# Sequence changes in a three-helix minibinder against bacterial ribosome-recycling factor

The target was ribosome-recycling factor from a Candidate Phyla bacterium, a protein that helps release ribosomes after translation; the sequence used may be one domain of it. The binder was a 69-residue, three-helix minibinder. Structures and outcomes alike were computed, not measured: the effect of each sequence change was read from how favorably a structure prediction model judged the resulting interface.

Target sequence: MVTQVVSAADGRMDKAIEHLKDELNSLRTGRAQTSMVENIMVEQWGQQTPLKAVATITTPDAQTITISPWDKNLVAVIEKTIREDQALGLNPASDGNAVRLNVPPMTEERRRQIVKELGNKVEQCNISLRNIRHDVLNEVKKLEKDKQATQDDMKFAEQSLNKKIDQYKQKITDIAKAKEAELMTV

Starting binder sequence: SMEELVKEYLRLVEEIAKLIKDPEVRKNFYRIIMHALRKIIKKGDEEELRDNIEGLKEILKILEEEAKQ

A model of the two together, with the target as the first chain:
Amino acid sequence: MVTQVVSAADGRMDKAIEHLKDELNSLRTGRAQTSMVENIMVEQWGQQTPLKAVATITTPDAQTITISPWDKNLVAVIEKTIREDQALGLNPASDGNAVRLNVPPMTEERRRQIVKELGNKVEQCNISLRNIRHDVLNEVKKLEKDKQATQDDMKFAEQSLNKKIDQYKQKITDIAKAKEAELMTV
Amino acid sequence: SMEELVKEYLRLVEEIAKLIKDPEVRKNFYRIIMHALRKIIKKGDEEELRDNIEGLKEILKILEEEAKQ
Repeated sequence: MVTQVVSAADGRMDKAIEHLKDELNSLRTGRAQTSMVENIMVEQWGQQTPLKAVATITTPDAQTITISPWDKNLVAVIEKTIREDQALGLNPASDGNAVRLNVPPMTEERRRQIVKELGNKVEQCNISLRNIRHDVLNEVKKLEKDKQATQDDMKFAEQSLNKKIDQYKQKITDIAKAKEAELMTV
Repeated sequence: SMEELVKEYLRLVEEIAKLIKDPEVRKNFYRIIMHALRKIIKKGDEEELRDNIEGLKEILKILEEEAKQ
């Protein structure tokens, strides 16, 4: 009973970690990477097709992404798709054969803003863990009140849950440290 | 001549296809390229075919440079 309630928290905590990873992946590092664009969907013959399947994508230098479509008739649709992608926020240029993206280098102001955003996302993840802990402890308290668990069961459950929280907090720290290291190498 | 241009186009297609590792990307490459060729042949537009040949040469150059890394 009590062990089931505590172990069910793993799924919720795992989802919180995955959400954090997704949010950190959206933070830009100021370095051109093919992964920034390769999964953007482009319409081809009535189907949505990832960009990597209709073009070769390269990074000729640290600030440039070049997209060279197999068929140069796709240049216009690719340019439009990228220009309209507000999350990407890059202004494409084309020469009729290829689309070129200039990735601005990271300024000190930009770096400080990204570090602040990183800290906010980490804190929101920590808040999610605290909410999960609160909900689980309330469930355990109800089981004890209903005589389905002893006070010793509650004490063990709280200790086990606190160990889980500490483990997940360490995971958050490791994820944040890896992202900070990525930001410092640009 | 149109025949000579088509032969060169197909030669470039095969060279590029050898450098595409992902079978699904290679399959989609063939679909796009052959559709484009059929449209050009139907129009009889040799200048358009020459332009497309130059585009394929540029793609081949890019892929050959990546293979060296």

In the starting model, binder helices 2 and 3 supplied most of the interface. Its center was target W70, a loop residue covered by binder I20, F29, I32, I33 and I59. Around it, V25 lay against target A53, and N28 hydrogen-bonded to the backbone of A53. R31 and H35 rested on target W45, while I32 also reached V54 and D71. On helix 3, the backbone of D51 hydrogen-bonded to K72. The site was thus a greasy, aromatic center with polar and charged groups at its rim. Each mutant below was compared with the current lead, which at first was this starting design.

1. In comparison to the current lead, the binder carrying V to Y at position 25 and F to V at position 29 showed a large predicted loss of affinity for the target. In the lead, V25 touched target A53 and F29 covered target W70. The model could not place the mutant reliably, so no new contacts can be described. The smaller V29 probably offered less cover for W70, but the share of each mutation is unknown. The lead was unchanged.

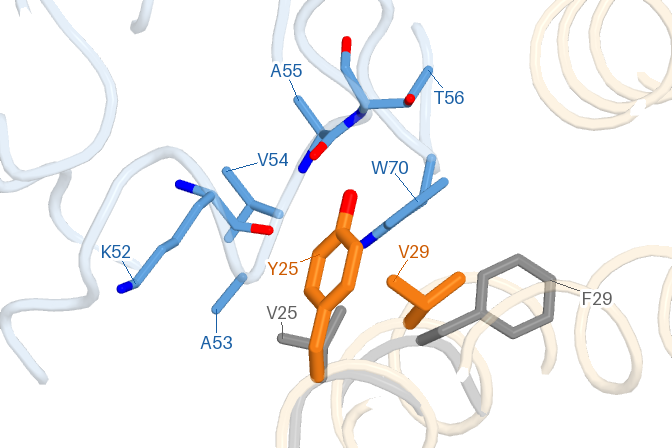
V to Y at position 25 and F to V at position 29, laid onto the earlier design's pose near target K52, A53, V54, A55, T56 and W70; old side chains are gray, new ones orange and target residues blue. Throughout, dashed lines are the polar contacts of just the one model drawn; the description keeps to bonds found in a majority of the models.

2. The pair I to S at position 20 and F to K at position 29 was predicted to weaken binding to the target greatly. Both original side chains had rested on target W70, I20 from a loop and F29 from helix 2. The mutant had no dependable predicted pose. A likely reason is that a small polar group and a charged one replaced two hydrophobic contacts to the same tryptophan. The starting design remained the lead.

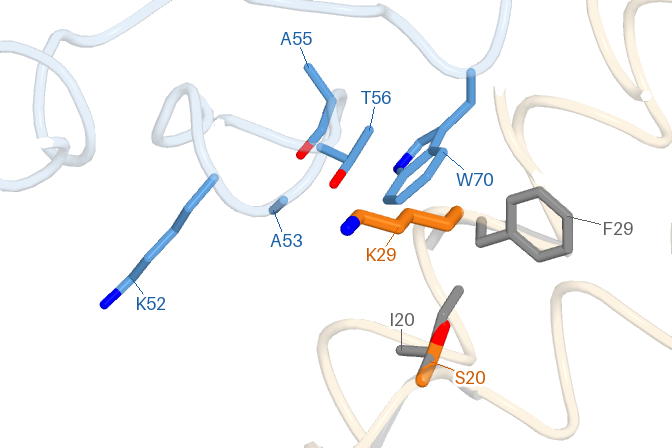
F to K at position 29 and I to S at position 20, laid onto the earlier design's pose, with target K52, A53, A55, T56 and W70.

3. With R to H at position 31 and L to Q at position 63 in the sequence, affinity was predicted to be much lower. R31, on helix 2, had lain against target W45; L63, on helix 3, had only a marginal contact with target T56. The model gave no trustworthy placement for the mutant. The shorter H31 may have covered W45 less well, although the polar Q63 could also have contributed. Neither mutation was kept.

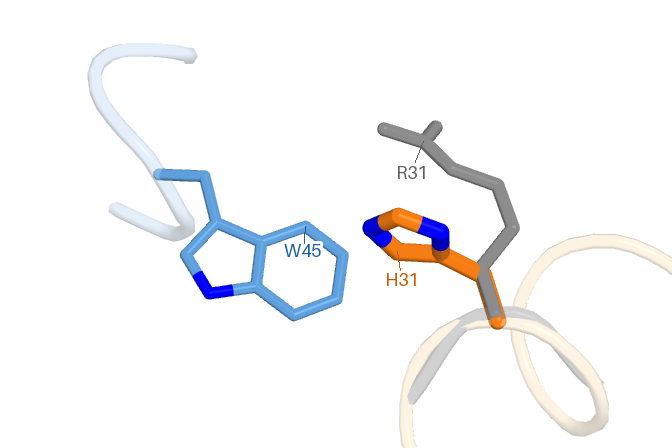
R to H at position 31, laid onto the earlier design's pose beside target W45.

4. In comparison to the current lead, the binder carrying N to R at position 28, H to S at position 35 and N to S at position 52 showed a large predicted loss of affinity. N28 had hydrogen-bonded to the backbone of target A53, H35 had covered target W45, and N52 had sat at the edge of target K72. No reliable interface was predicted afterwards. The small S35 probably gave W45 less cover, but three simultaneous mutations cannot be ranked. The lead stayed in place.

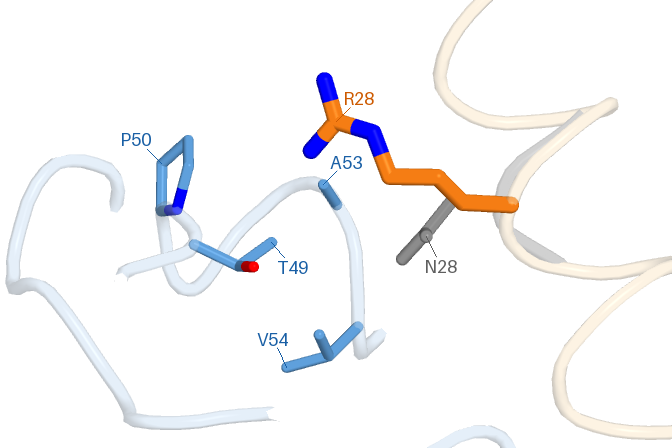
N to R at position 28, laid onto the earlier design's pose, with target T49, P50, A53 and V54.

5. N to Q at position 52 together with E to K at position 65 was predicted to strengthen binding to the target, a plain gain. N52 had made only slight contact with target K72, whereas Q52 formed a hydrogen bond with target D71. Position 65 had no steady target contact before or after. Elsewhere, E48 gained a hydrogen bond to N73 and D51 a salt bridge with K72, while I32 lost its contact with D71. The longer amide of Q52 plausibly helped it reach D71. This mutant became the current lead.

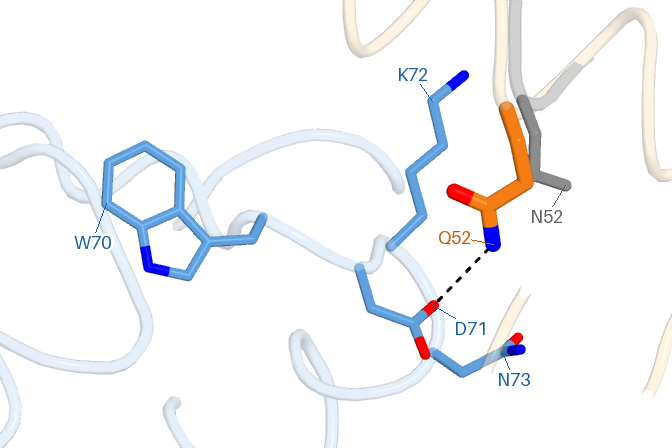
N to Q at position 52, with target W70, D71, K72 and N73.

6. With I to F at position 32, A to G at position 36 and E to A at position 66 in the sequence, affinity was predicted to be much lower. I32 had been in contact with target Q44, V54, W70 and L74; A36 lay at the edge of D71, and E66 rested on T58. The model lost confidence in how the mutant docked. The bulkier F32 may have fitted poorly among so many neighbors, but the other two mutations remain possible causes. The lead from paragraph 5 was retained.

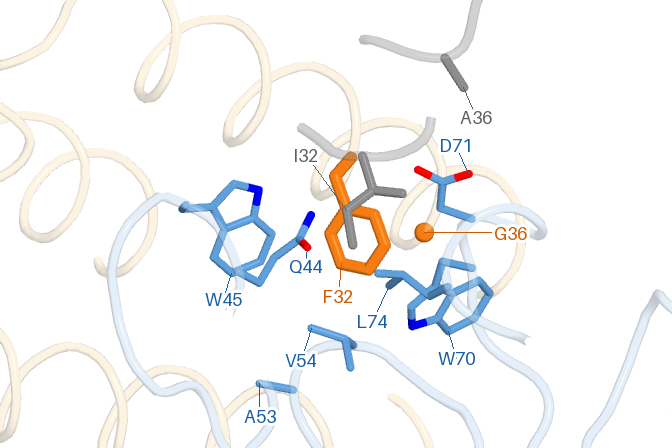
I to F at position 32 and A to G at position 36, with target Q44, W45, A53, V54, W70, D71 and L74.

7. In comparison to the current lead, the binder carrying V to M at position 25, F to M at position 29 and G to S at position 55 showed a plain predicted gain in affinity. M25 exchanged the contact with target A53 for contacts with T56 and W70. M29 stayed on W70, and S55 settled against K72, which G55 had only grazed. Q52 added contacts to K72, including a hydrogen bond to its backbone, while D51 lost both its links to K72. The long, hydrophobic methionines probably suited the W70 surface, though the three mutations were not separated. All three were carried forward.

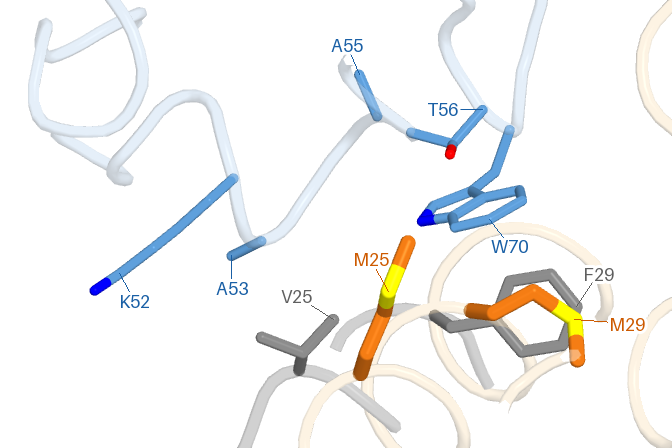
V to M at position 25 and F to M at position 29, with target K52, A53, A55, T56 and W70.

8. The pair Q to L at position 52 and E to S at position 58 was predicted to weaken binding to the target greatly. Q52 had hydrogen-bonded to target D71 and to the backbone of K72; L52 kept only a packing contact with K72. E58 had been at the margin of N97, and S58 had no steady contact. Hydrogen bonds from H35 to W45 and from E48 to N73 also disappeared. The likeliest reason is that leucine cannot replace the side-chain hydrogen bonds of glutamine. The lead kept Q52 and E58.

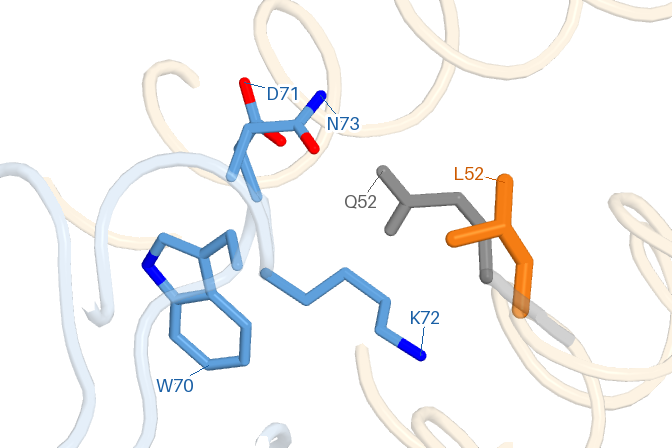
Q to L at position 52, with target W70, D71, K72 and N73.

9. With R to Y at position 31, S to A at position 55 and L to Y at position 63 in the sequence, affinity was predicted to be much lower. In the lead, S55 sat against target K72, R31 was near Q44 and W45, and L63 lightly touched T56. The mutant's binding pose was too uncertain to interpret. The contacts do not show which mutation was responsible, even though tyrosine could in principle stack on a tryptophan such as W45. None was adopted.

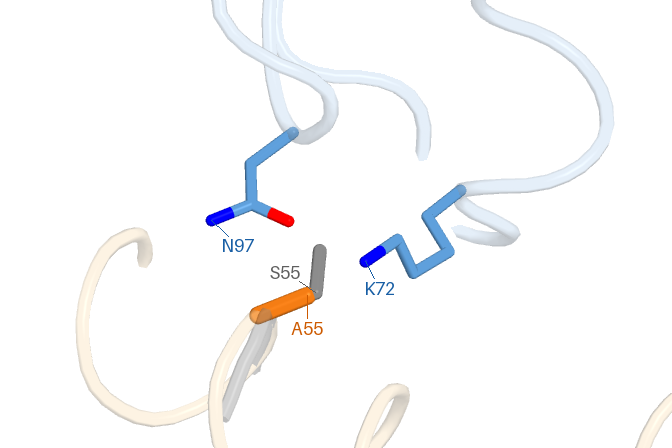
S to A at position 55, laid onto the earlier design's pose, with target K72 and N97.

10. In comparison to the current lead, the binder carrying I to M at both position 32 and position 59 showed a large predicted loss of affinity. I32 had contacted target Q44, V54 and W70, and I59 had contacted S68 and W70. The model did not settle on a credible placement for the mutant. Methionine is hydrophobic too, so greasiness alone does not explain the result; the branched shape of isoleucine may have suited these positions better. Both isoleucines stayed in the lead.

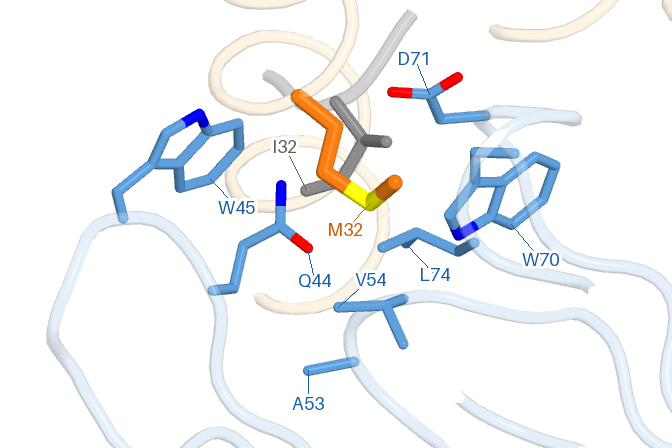
I to M at position 32, with target Q44, W45, A53, V54, W70, D71 and L74.

11. S to Y at position 55 with L to Q at position 56 was predicted to weaken binding to the target greatly. Here new contacts did appear: Y55 touched target P69, K72 and N97 and hydrogen-bonded to the backbones of P69 and N97, while Q56 hydrogen-bonded to the backbone of W70. In exchange, Q52 lost its contacts with K72 and A36 its contact with D71. The bulk of Y55 may have disturbed these neighbors, but the gained contacts alone would not have foretold the loss. The lead was unchanged.

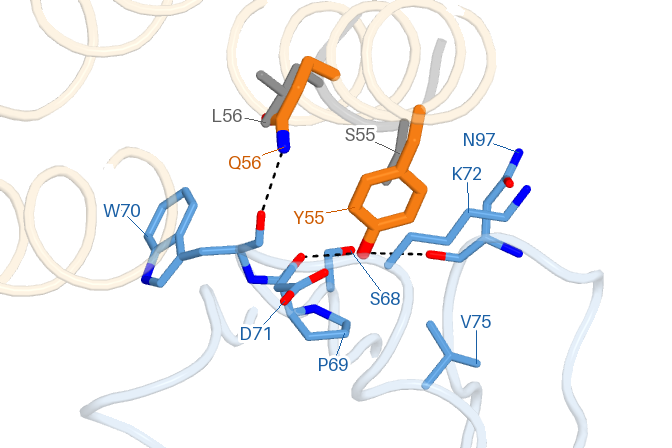
S to Y at position 55 and L to Q at position 56, with target S68, P69, W70, D71, K72, V75 and N97.

12. With N to W at position 28 and K to R at position 39 in the sequence, affinity was predicted to be higher, by a plain margin. N28 had rested on target A53; W28 covered both T49 and A53. K39 had made no steady contact, whereas R39 formed a salt bridge with D71. I16 also gained contact with W70, and M25 with K52, while Q52 exchanged its hydrogen bond to D71 for one to the backbone of W70. Greater hydrophobic cover and a new charge pair both offer plausible reasons. This mutant became the current lead.

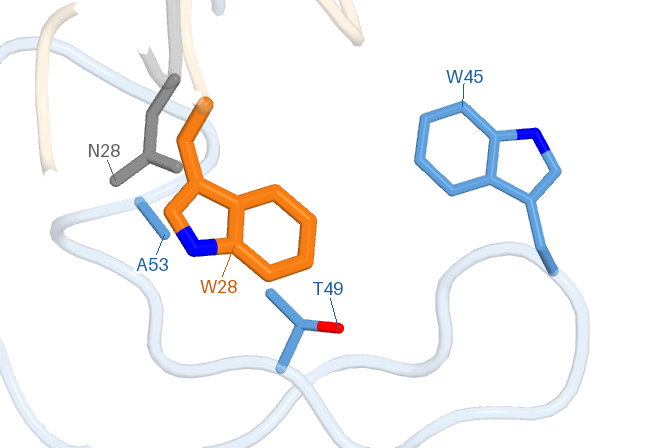
N to W at position 28, with target W45, T49 and A53.

13. In comparison to the current lead, the binder carrying P to E at position 23 and I to V at position 41 showed essentially no predicted change in affinity. Both positions lie on helix 2, and neither had a steady target contact before or after. Their distance from the interface probably explains the small effect. The mutations were not carried forward.

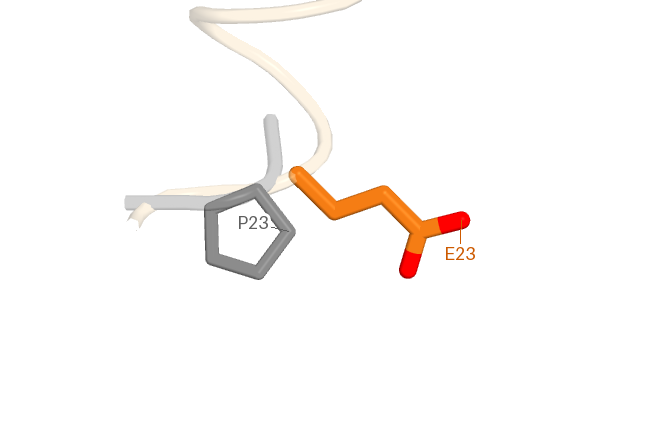
P to E at position 23; no target residue is close enough to be drawn.

14. The pair I to F at position 59 and E to P at position 66 was predicted to weaken binding to the target greatly. I59 had been packed among target T56, S68 and W70, and E66 had rested on T58. The mutant gave no dependable interface. Proline commonly disrupts helices, so P66 may have disturbed helix 3, but the larger F59 could equally have been at fault. The lead kept I59 and E66.

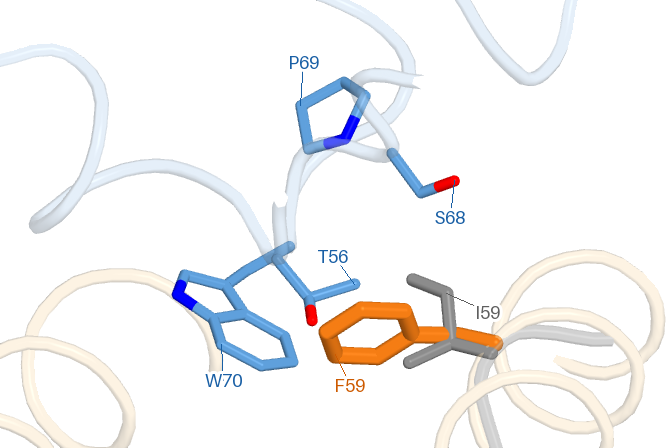
I to F at position 59, laid onto the earlier design's pose, with target T56, S68, P69 and W70.

15. With E to K at position 58 and K to A at position 68 in the sequence, affinity was predicted to be about unchanged. E58 had no steady contact in the current lead, and K58 came only marginally close to target N97. Position 68, near the end of the chain, touched nothing on the target in either version. With so little contact at stake, a small effect is unsurprising. The lead stayed as it was.

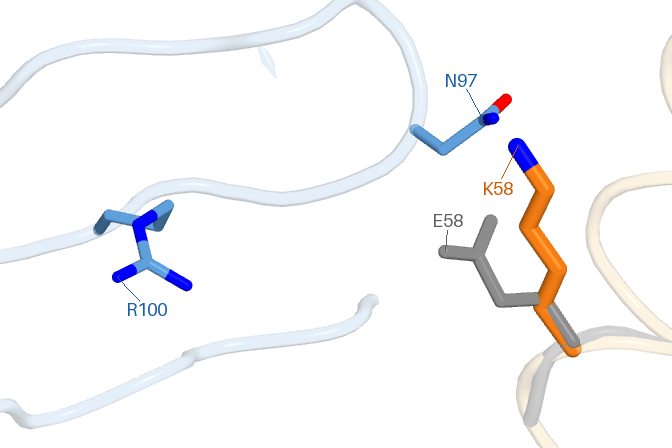
E to K at position 58, with target N97 and R100.

16. In comparison to the current lead, the binder carrying I to A at position 16 and M to F at position 29 showed a large predicted loss of affinity. I16, on helix 1, had covered target W70, but A16 no longer reached it. F29 remained on W70, as M29 had been. Contacts from Q52 to the backbone of K72, I59 to S68 and I62 to T58 were lost as well. The small A16 probably left W70 less covered, although a contribution from F29 cannot be excluded. Neither mutation was retained.

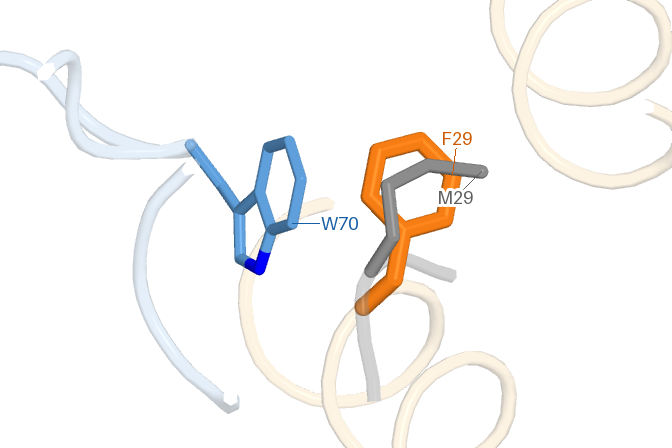
M to F at position 29, with target W70.

17. R to M at position 39 together with E to I at position 48 was predicted to weaken binding to the target greatly. R39 had formed a salt bridge with target D71, and E48 had lain at the edge of N73; M39 and I48 made no steady contact. The whole binder also shifted in the model. Losing the charge pair with D71 is a likely contributor, since methionine is uncharged. The lead kept R39 and E48.

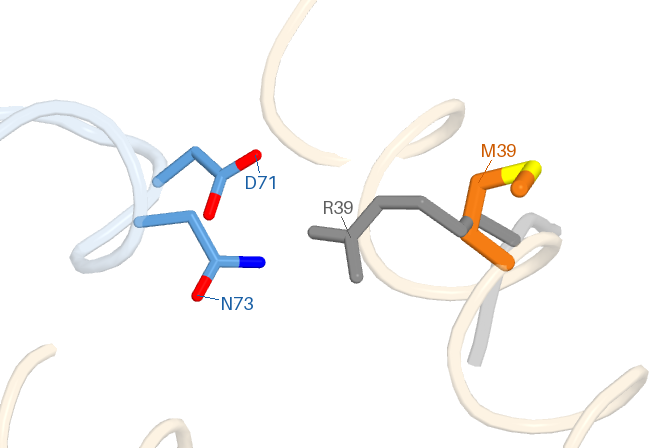
R to M at position 39, with target D71 and N73.

18. With I to V at position 33 and Q to L at position 52 in the sequence, affinity was predicted to be lower, a plain loss. V33 only skimmed target W70, where I33 had packed firmly. L52 still touched K72 but lost the hydrogen bonds of Q52 to the backbones of W70 and K72. I32 gained contact with D71 and L63 with W70, while S55 lost K72. The missing polar links and the smaller V33 may both have mattered. The lead was not replaced.

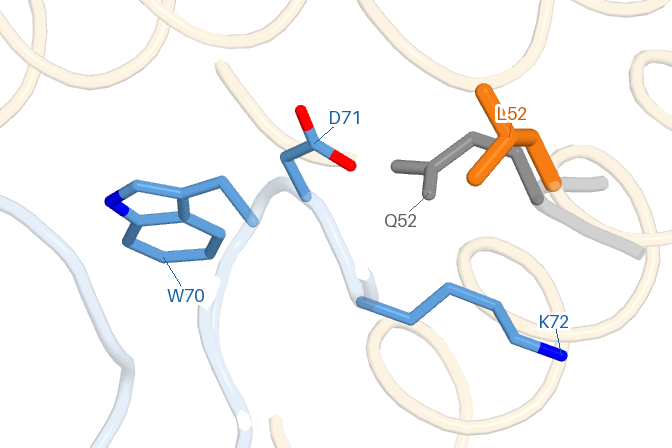
Q to L at position 52, with target W70, D71 and K72.

The best design overall was therefore the mutant from paragraph 12. It carried M25, W28, M29, R39, Q52, S55 and K65, and its predicted affinity was far higher than that of the starting design. Whether it binds in reality is unknown.

Final binder sequence: SMEELVKEYLRLVEEIAKLIKDPEMRKWMYRIIMHALRRIIKKGDEEELRDQIESLKEILKILEKEAKQ

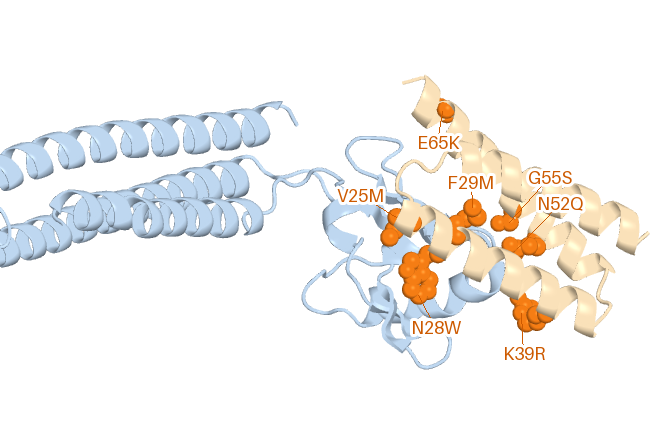
The whole final complex, with the target in pale blue, the binder in pale orange and the side chains that differ from the start as orange spheres.

**What this target wants from a binder.** The predictions favor hydrophobic cover over target W70, supplied in the final design by I16, I20, M29, I32, I33 and I59. Methionine appeared in the improved design at position 29, while mutants with valine or lysine there fared badly, always alongside another mutation. Isoleucine looks the safest choice at positions 32 and 59, where methionine and phenylalanine both appeared in losing combinations. Beside this center, W28 covers T49 and A53, and R31 and H35 cover W45; replacements at 31 and 35 accompanied large losses.

At the polar rim, the predictions favor a side chain that can hydrogen-bond at position 52, since leucine accompanied a loss both times, and a positive charge at position 39 to pair with D71. A small serine at position 55 fits beside K72, whereas alanine and tyrosine appeared in losing mutants. Positions 23, 41 and 68 seem tolerant of the changes tried. What to avoid is thinning the cover on W70, giving up polar links near D71 and K72, or judging a mutation by its new contacts alone. Most mutations were tested together, so these lessons are patterns, not isolated effects.